Student: The target is a phage transcriptional repressor from Streptococcus, though the sequence may cover only one domain of it. The binder is a 78-residue minibinder.
Target sequence: MQVETIELPVDYDADFVIPVYGDSMEPDYHSGDYVFVKLSVELVDGDIGVFEYYGDAYIKQLLINNEGAFLHSLNDKYSDIQIDRDSDFRIIGEVMGSYREN
Starting binder sequence: NEEEEEEEEKIELFLSLFEALSSNEGNREFLLYDRKNRTAPIFPLDTEEDIEALIAAVAKKLGIDYEELFERMGFEER

The predicted pose of the binder on its target:
Amino acid sequence: MQVETIELPVDYDADFVIPVYGDSMEPDYHSGDYVFVKLSVELVDGDIGVFEYYGDAYIKQLLINNEGAFLHSLNDKYSDIQIDRDSDFRIIGEVMGSYREN
Amino acid sequence: NEEEEEEEEKIELFLSLFEALSSNEGNREFLLYDRKNRTAPIFPLDTEEDIEALIAAVAKKLGIDYEELFERMGFEER
């Protein structure tokens, strides 16, 4: 079997590449961009990461403050999602960078 | 040791990522990152041979035995 490949003329300290779907992280990330993910649970307030939330993967900004932990969309059209101890939630990794095909 | 714990953590996080991406409706591909060559190999998820190729590539990338990863991803021997 022949494996297709995508050219990524950038270099990030990352493990996997994930395509961005949707517009919730605009203007920084657009649908069809590739994000570079380093598998890690060591994320802090303000980091962009990949998370599992109720069975699906999401690219969001992690916010941690006195009110709790939140998954924040960089696009102002979207509301924050509060994470509590009963949430079906996992940290998967850190977004190290992105690449947009022309 | 700490190195082995980090490798096991990455395997567990990969399994979570794979399951989460595979649960998305219509997702029939999985991308790896080949940092050395600056490419992302694309693995289809359509046939058993496709899945076996992905498992082999990920096992090499993460430094885990093929059969062990195969079982941990929830597949049965054929």
What does the site look like?

Tutor: It is a mostly greasy surface with charge around it. The target's F16, V17, I18, L39 and I92 offer nonpolar contact, D11, D13, D15, E52 and D56 bring negative charge, and R90 is positive. The binder lays its first helix and two strands across this surface, and its second helix adds K61 near D15 and F16. Its strand residues R38, A40 and I42 also pair backbone to backbone with the target's L8, I6 and E4. All structures and binding effects here are computed, by modelling each interface and scoring it; none is measured.

Student: Round 1 combines A20V and A40Q. On the first helix, A20 touches the target's E52, D56 and A57. On the second strand, A40 rests on L8 and V17, and its backbone bonds to I6. What happens?

Tutor: The pair is predicted to be strongly deleterious, so the start remains the running best. The model can't place this variant reliably, so there are no new contacts to read. One possible reason is that Q40 puts a polar group against nonpolar L8 and V17, but the round can't separate the two mutations.

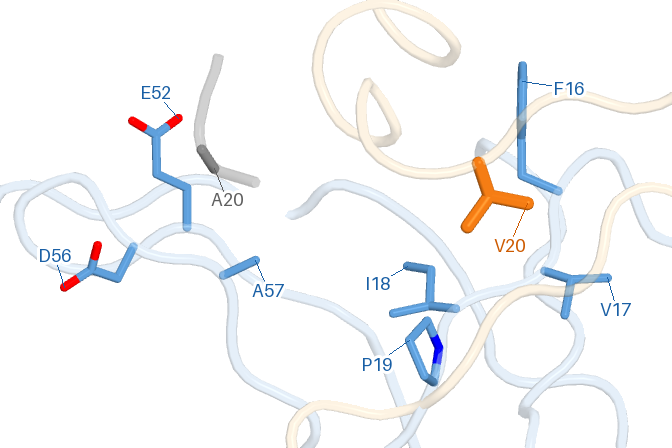
A20V, with the variant laid onto the earlier design's pose, near the target's E52, D56 and A57; the old side chain is gray, the new one orange and the target blue. These views use one predicted model apiece and draw its polar contacts as dashes; the discussion ignores those that don't recur across predictions.

Student: Round 2 is F30M with R35K. F30, on the first strand, sits against F16. R35, in the loop after it, forms salt bridges with D11 and D13, touches Y12 and hydrogen-bonds to Y12's backbone.

Tutor: The predicted effect is neutral, and the running best stays. M30 still covers F16. K35 keeps the salt bridge to D11 and the contact with Y12 but gives up D13. Probably the retained positive charge is enough here.

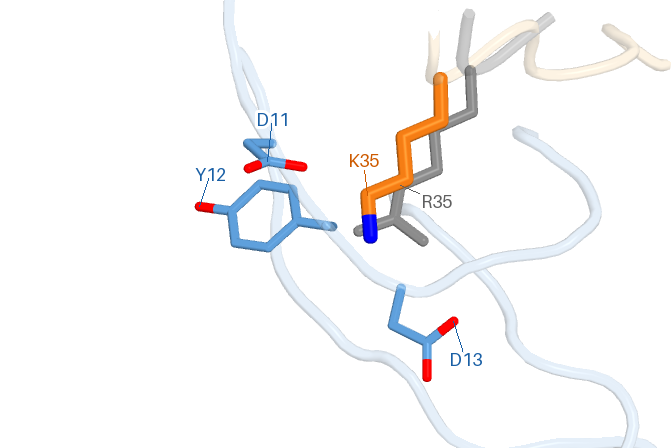
R35K beside the target's D11, Y12 and D13.

Student: Round 3 brings L13N and R38K. L13, on the first helix, nestles against L39, S40, V41 and I92. R38, on the second strand, offers a backbone hydrogen bond to L8.

Tutor: Together they are predicted to be deleterious, and neither is carried forward. N13 hydrogen-bonds to R90 and to the backbone of S40, I91 and I92, yet of L13's old packing only I92 remains. K38 keeps the bond to L8 and touches P9. The likely cost is nonpolar contact traded for polar contact, though R38K could contribute.

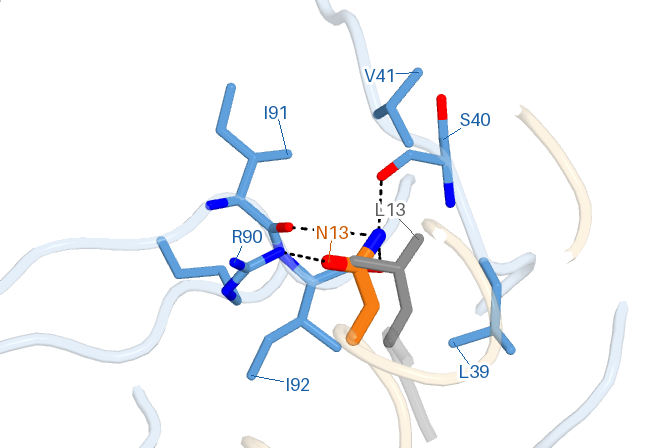
L13N near the target's L39, S40, V41, R90, I91 and I92.

Student: Round 4 tries A40N and K61M. A40 has the contacts we saw with I6, L8 and V17. K61, on the second helix, lies along D15 and F16 and hydrogen-bonds to D15's backbone.

Tutor: The predicted effect is strongly negative, so the running best holds. N40 keeps its backbone bond to I6 and its contact with L8, but loses V17. M61 still meets F16 and no longer reaches D15. Perhaps a polar side chain sits poorly at position 40, but losing the lysine may matter as much.

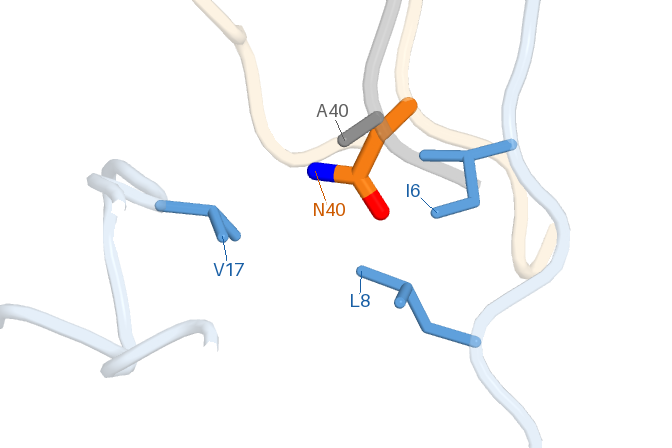
A40N near the target's I6, L8 and V17.

Student: In round 5, L13R comes with N24S. L13 still covers L39, S40, V41 and I92, while N24, in the loop after the helix, only grazes D56 and A57.

Tutor: This one is predicted to be strongly deleterious as well, and it is set aside. R13 touches L39 and I92 and bonds to I91's backbone, while S24 has no lasting contact. Nearby, S23 loses its hydrogen bond to D56. A charged side chain on a largely nonpolar patch is a plausible cause, with N24S not ruled out.

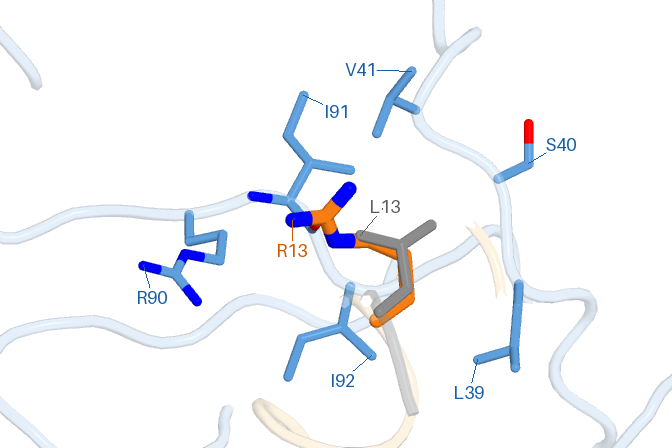
L13R near the target's L39, S40, V41, R90, I91 and I92.

Student: Round 6 is S16D plus L31I. S16, on the first helix, hydrogen-bonds to R90. L31, on the first strand, rests on V17 and Y34.

Tutor: The pair is predicted to be beneficial, and the variant with D16 and I31 becomes the running best. D16 forms a salt bridge with R90, although it also sits near E52, which has the same charge. I31 keeps V17 and Y34 and adds P19. Opposite charges meeting at R90 may explain the gain, but the two mutations aren't tested apart.

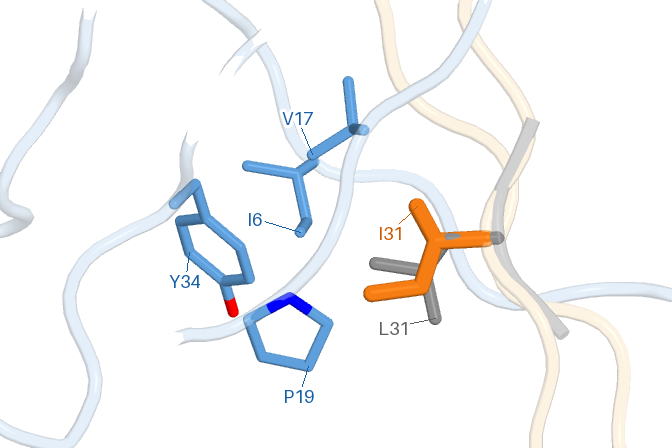
L31I near the target's I6, V17, P19 and Y34.

Student: Round 7 makes Y33R and P41K on that new background. Y33, on the first strand, is surrounded by L8, A14, D15, F16, V17 and F36, and hydrogen-bonds to Y12's backbone. P41, on the second strand, lies only loosely near V3, E4 and T5.

Tutor: A strongly negative effect is predicted, so the running best is unchanged. R33 gains a salt bridge with D11 and bonds to the backbone of V10, Y12 and A14, but of the old packing it keeps only V17 and F36. K41 rests on V3. Losing the aromatic ring from a mostly nonpolar pocket is the likelier problem.

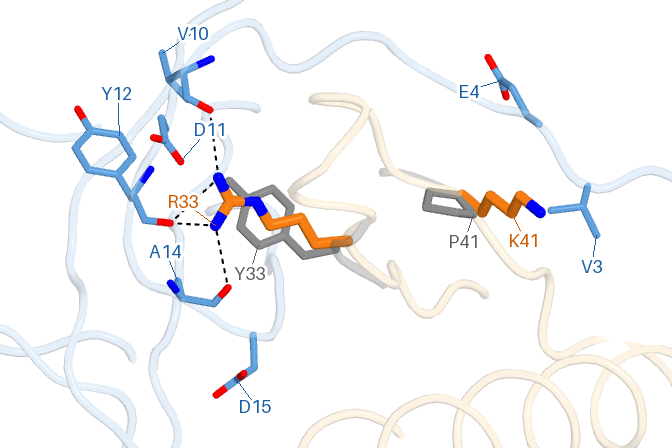
Y33R and P41K near the target's V3, E4, V10, D11, Y12, A14 and D15.

Student: Round 8 keeps P41K but pairs it with R38K. R38 contributes its backbone bond to L8, and P41 is as loosely placed as before.

Tutor: It is predicted to be deleterious, and neither lysine is kept. K38 preserves the bond to L8, and K41 again meets V3. Elsewhere K10 loses its packing on D15, L17 its contact with I18, and A20 its contact with D56. These small shifts don't clearly explain the result.

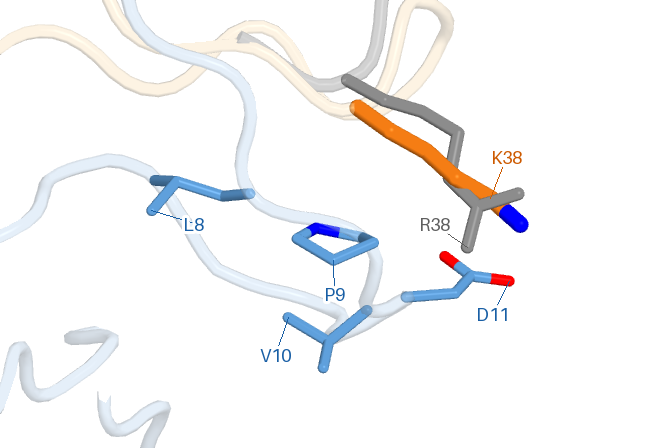
R38K near the target's L8, P9, V10 and D11.

Student: Round 9 has L17R and F43V. L17, in the middle of the first helix, fits against F16, I18 and I92. F43, at the far end of the second strand, covers V3.

Tutor: The prediction is strongly deleterious, and the running best stays put. As in round 1, the model gives no pose worth trusting, so the new contacts are unknown. Charge placed among F16, I18 and I92 would be expected to hurt, though the smaller V43 may play a part.

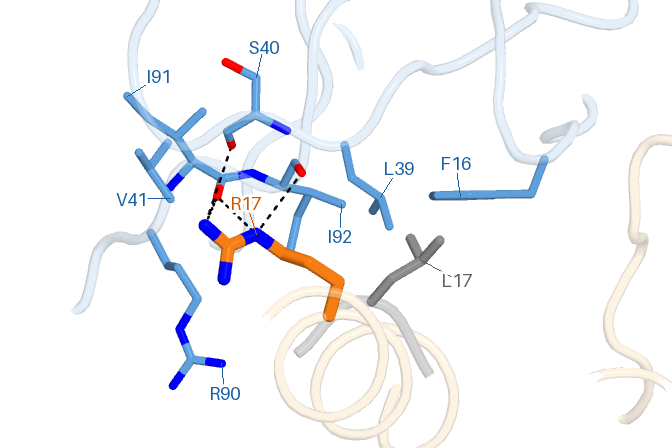
L17R, with target residues F16, L39, S40, V41, R90, I91 and I92 shown.

Student: Round 10 is S23H with R35I. S23, near the end of the first helix, hydrogen-bonds to D56 and to G55's backbone. R35 holds D11 and D13 by salt bridges and also contacts Y12.

Tutor: Again the predicted effect is strongly negative, and both are dropped. H23 keeps the bond to G55's backbone but loses D56. I35 still touches D11 and Y12, without any salt bridge. An uncharged side chain facing two aspartates is a reasonable suspect, but S23H can't be cleared.

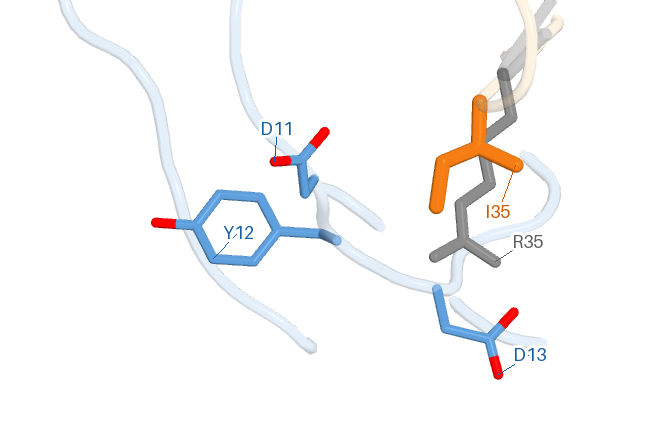
R35I beside the target's D11, Y12 and D13.

Student: Round 11 returns to position 33 with Y33F, alongside P41K. Y33 has its wide set of nonpolar contacts and the bond to Y12's backbone; P41 has almost nothing.

Tutor: This pair is predicted to be neutral, so the running best doesn't change. F33 meets V10, A14, V17 and F36, and its backbone bonds to D15, while the bond to Y12 is gone. K41 touches V3. K10 loses its contacts with D15 and L39, but K61 now forms a salt bridge with D15. Keeping the aromatic ring seems to matter more than keeping the hydroxyl.

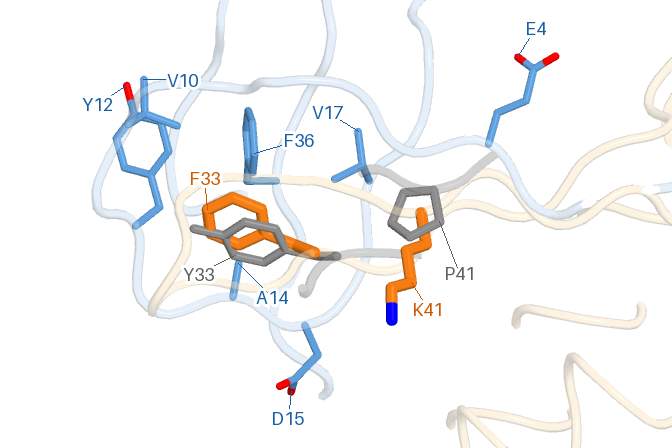
Y33F and P41K near the target's E4, V10, Y12, A14, D15, V17 and F36.

Student: Round 12 swaps in F30H and R35Q. F30 covers F16, and R35 has its salt bridges to D11 and D13 and its contacts with Y12.

Tutor: The outcome is predicted to be deleterious, and the running best survives. H30 leaves F16 for I6. Q35 hydrogen-bonds to D11 and to Y12's backbone, but has no charge to offer the aspartates, which may be part of the cost. K10 also loses its contacts with D15 and L39, and F30H may share the blame.

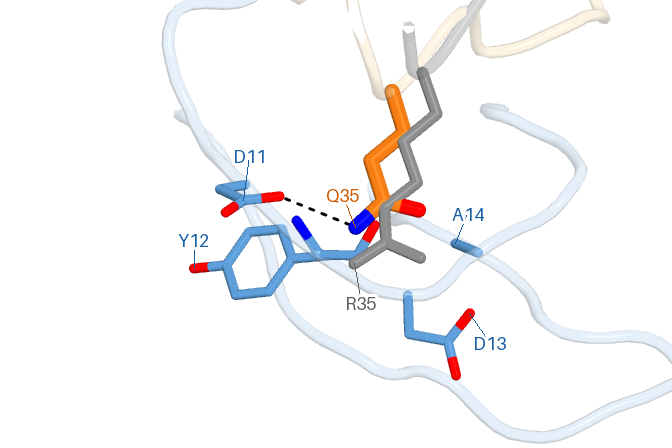
R35Q near the target's D11, Y12, D13 and A14.

Student: Round 13 is L32V and D65S. L32, on the first strand, rests on F16. D65, in a loop, has no steady contact with the target.

Tutor: A positive effect is predicted, and V32 and S65 join D16 and I31 in the running best. V32 still rests on F16, and S65 touches nothing, just like D65. V58, on the second helix, now reaches F16 too, while A20 loses D56. The contacts barely account for the gain, and the two mutations aren't separated.

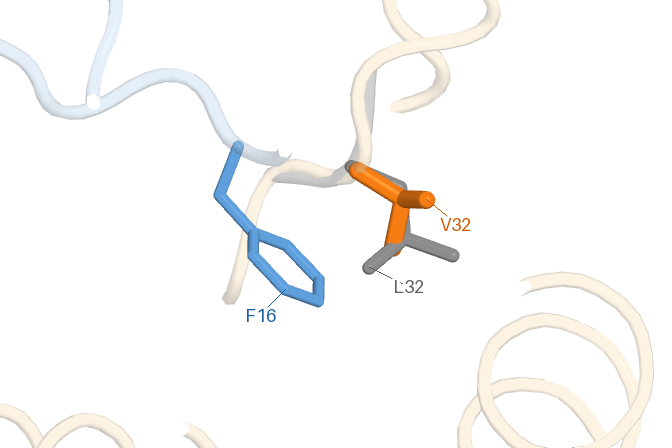
L32V beside the target's F16.

Student: Round 14 tests A20L and G26K. A20 now touches E52 and A57, and G26, in the loop after the first helix, has no steady contact.

Tutor: No real change is predicted, so the running best stands. L20 reaches E52, G55, D56, A57 and I92, while K26 finds no partner. In exchange, L17 loses F16 and L21 loses A57, so the larger side chain may gain contact only at its neighbours' expense.

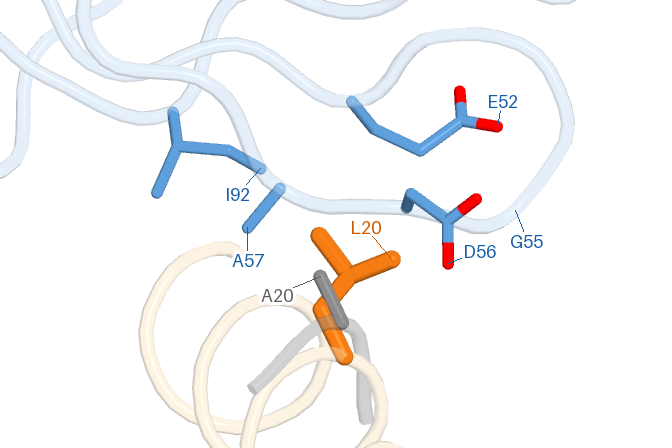
A20L near the target's E52, G55, D56, A57 and I92.

Student: Round 15 puts G26K with R38K. G26 is still free of the target, and R38 now touches D11 as well as bonding through its backbone to L8.

Tutor: The predicted effect is neutral, and neither mutation is adopted. K26 stays out of contact. K38 loses D11 but keeps the bond to L8, which doesn't come from the side chain, and that may be why the swap is tolerated.

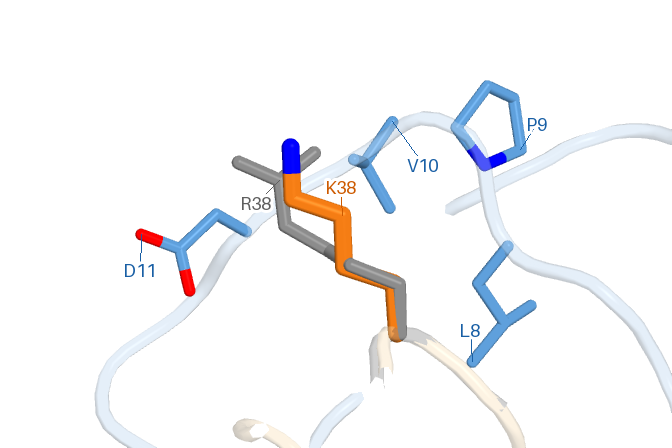
R38K near the target's L8, P9, V10 and D11.

Student: Round 16 makes D16E and T39Y. D16 has its salt bridge with R90 and its uneasy closeness to E52. T39, on the second strand, rests on T5.

Tutor: It is predicted to be deleterious, and the running best is kept. E16 retains the salt bridge and the nearness to E52, and also touches I92. Y39 moves from T5 to E7. L17 loses F16 and I18, a likely source of the cost, though which mutation causes that is unclear.

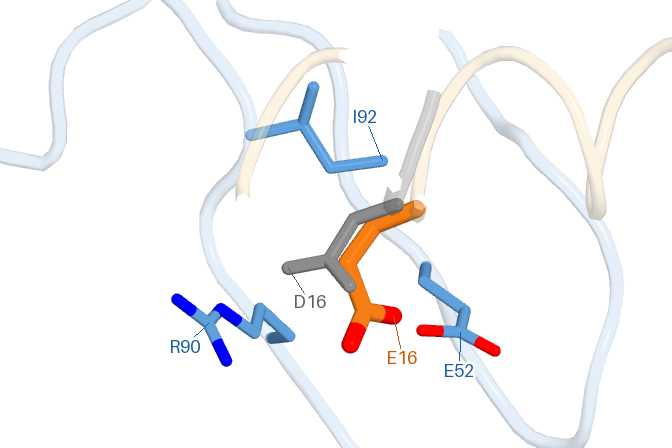
D16E near the target's E52, R90 and I92.

Student: So which design comes out best overall?

Tutor: The one from round 13, predicted to be better than the start. It carries S16D, L31I, L32V and D65S.
Final binder sequence: NEEEEEEEEKIELFLDLFEALSSNEGNREFIVYDRKNRTAPIFPLDTEEDIEALIAAVAKKLGISYEELFERMGFEER

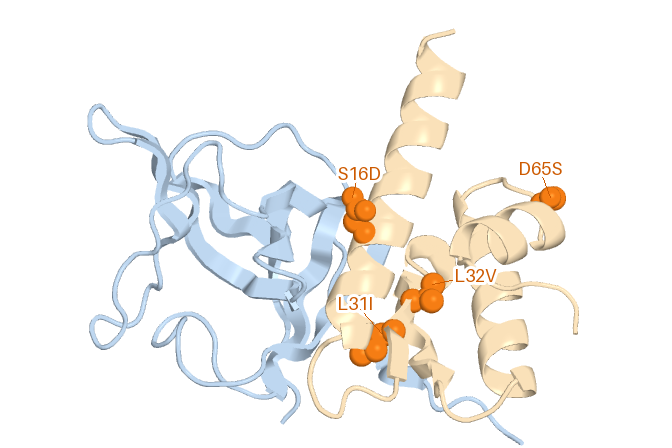
The whole final complex, with the target pale blue, the binder pale orange and the side chains that differ from the start as orange spheres.

Student: What does this target want from a binder?

Tutor: The predictions favor a greasy centre with well-placed charge around it. Positions 13 and 17 face L39, I18 and I92 and appear to need nonpolar side chains: every polar or charged replacement there falls in a losing pair. Position 33 favors an aromatic ring, since phenylalanine is tolerated and arginine comes with a large predicted loss. Position 35, facing D11 and D13, favors positive charge: lysine holds up, while glutamine and isoleucine appear only in losing pairs.

At position 16, an acid can pair with R90. Aspartate arrives in a winning pair and glutamate in a losing one, so the shorter acid is the safer choice. On the first strand, I31 and V32 suit V17 and F16, though each arrives with a partner. Position 40 is best left small and nonpolar, because both polar amides coincide with large predicted losses. Position 38 works mainly through its backbone, and lysine there gives mixed results. Position 20 tolerates leucine, but its valine round is unexplained.

Above all, avoid putting polar or charged groups into the greasy centre, or removing the positive charge that faces the aspartates. Most mutations were tested in pairs, so these remain leanings, and whether any of these designs really binds is unknown.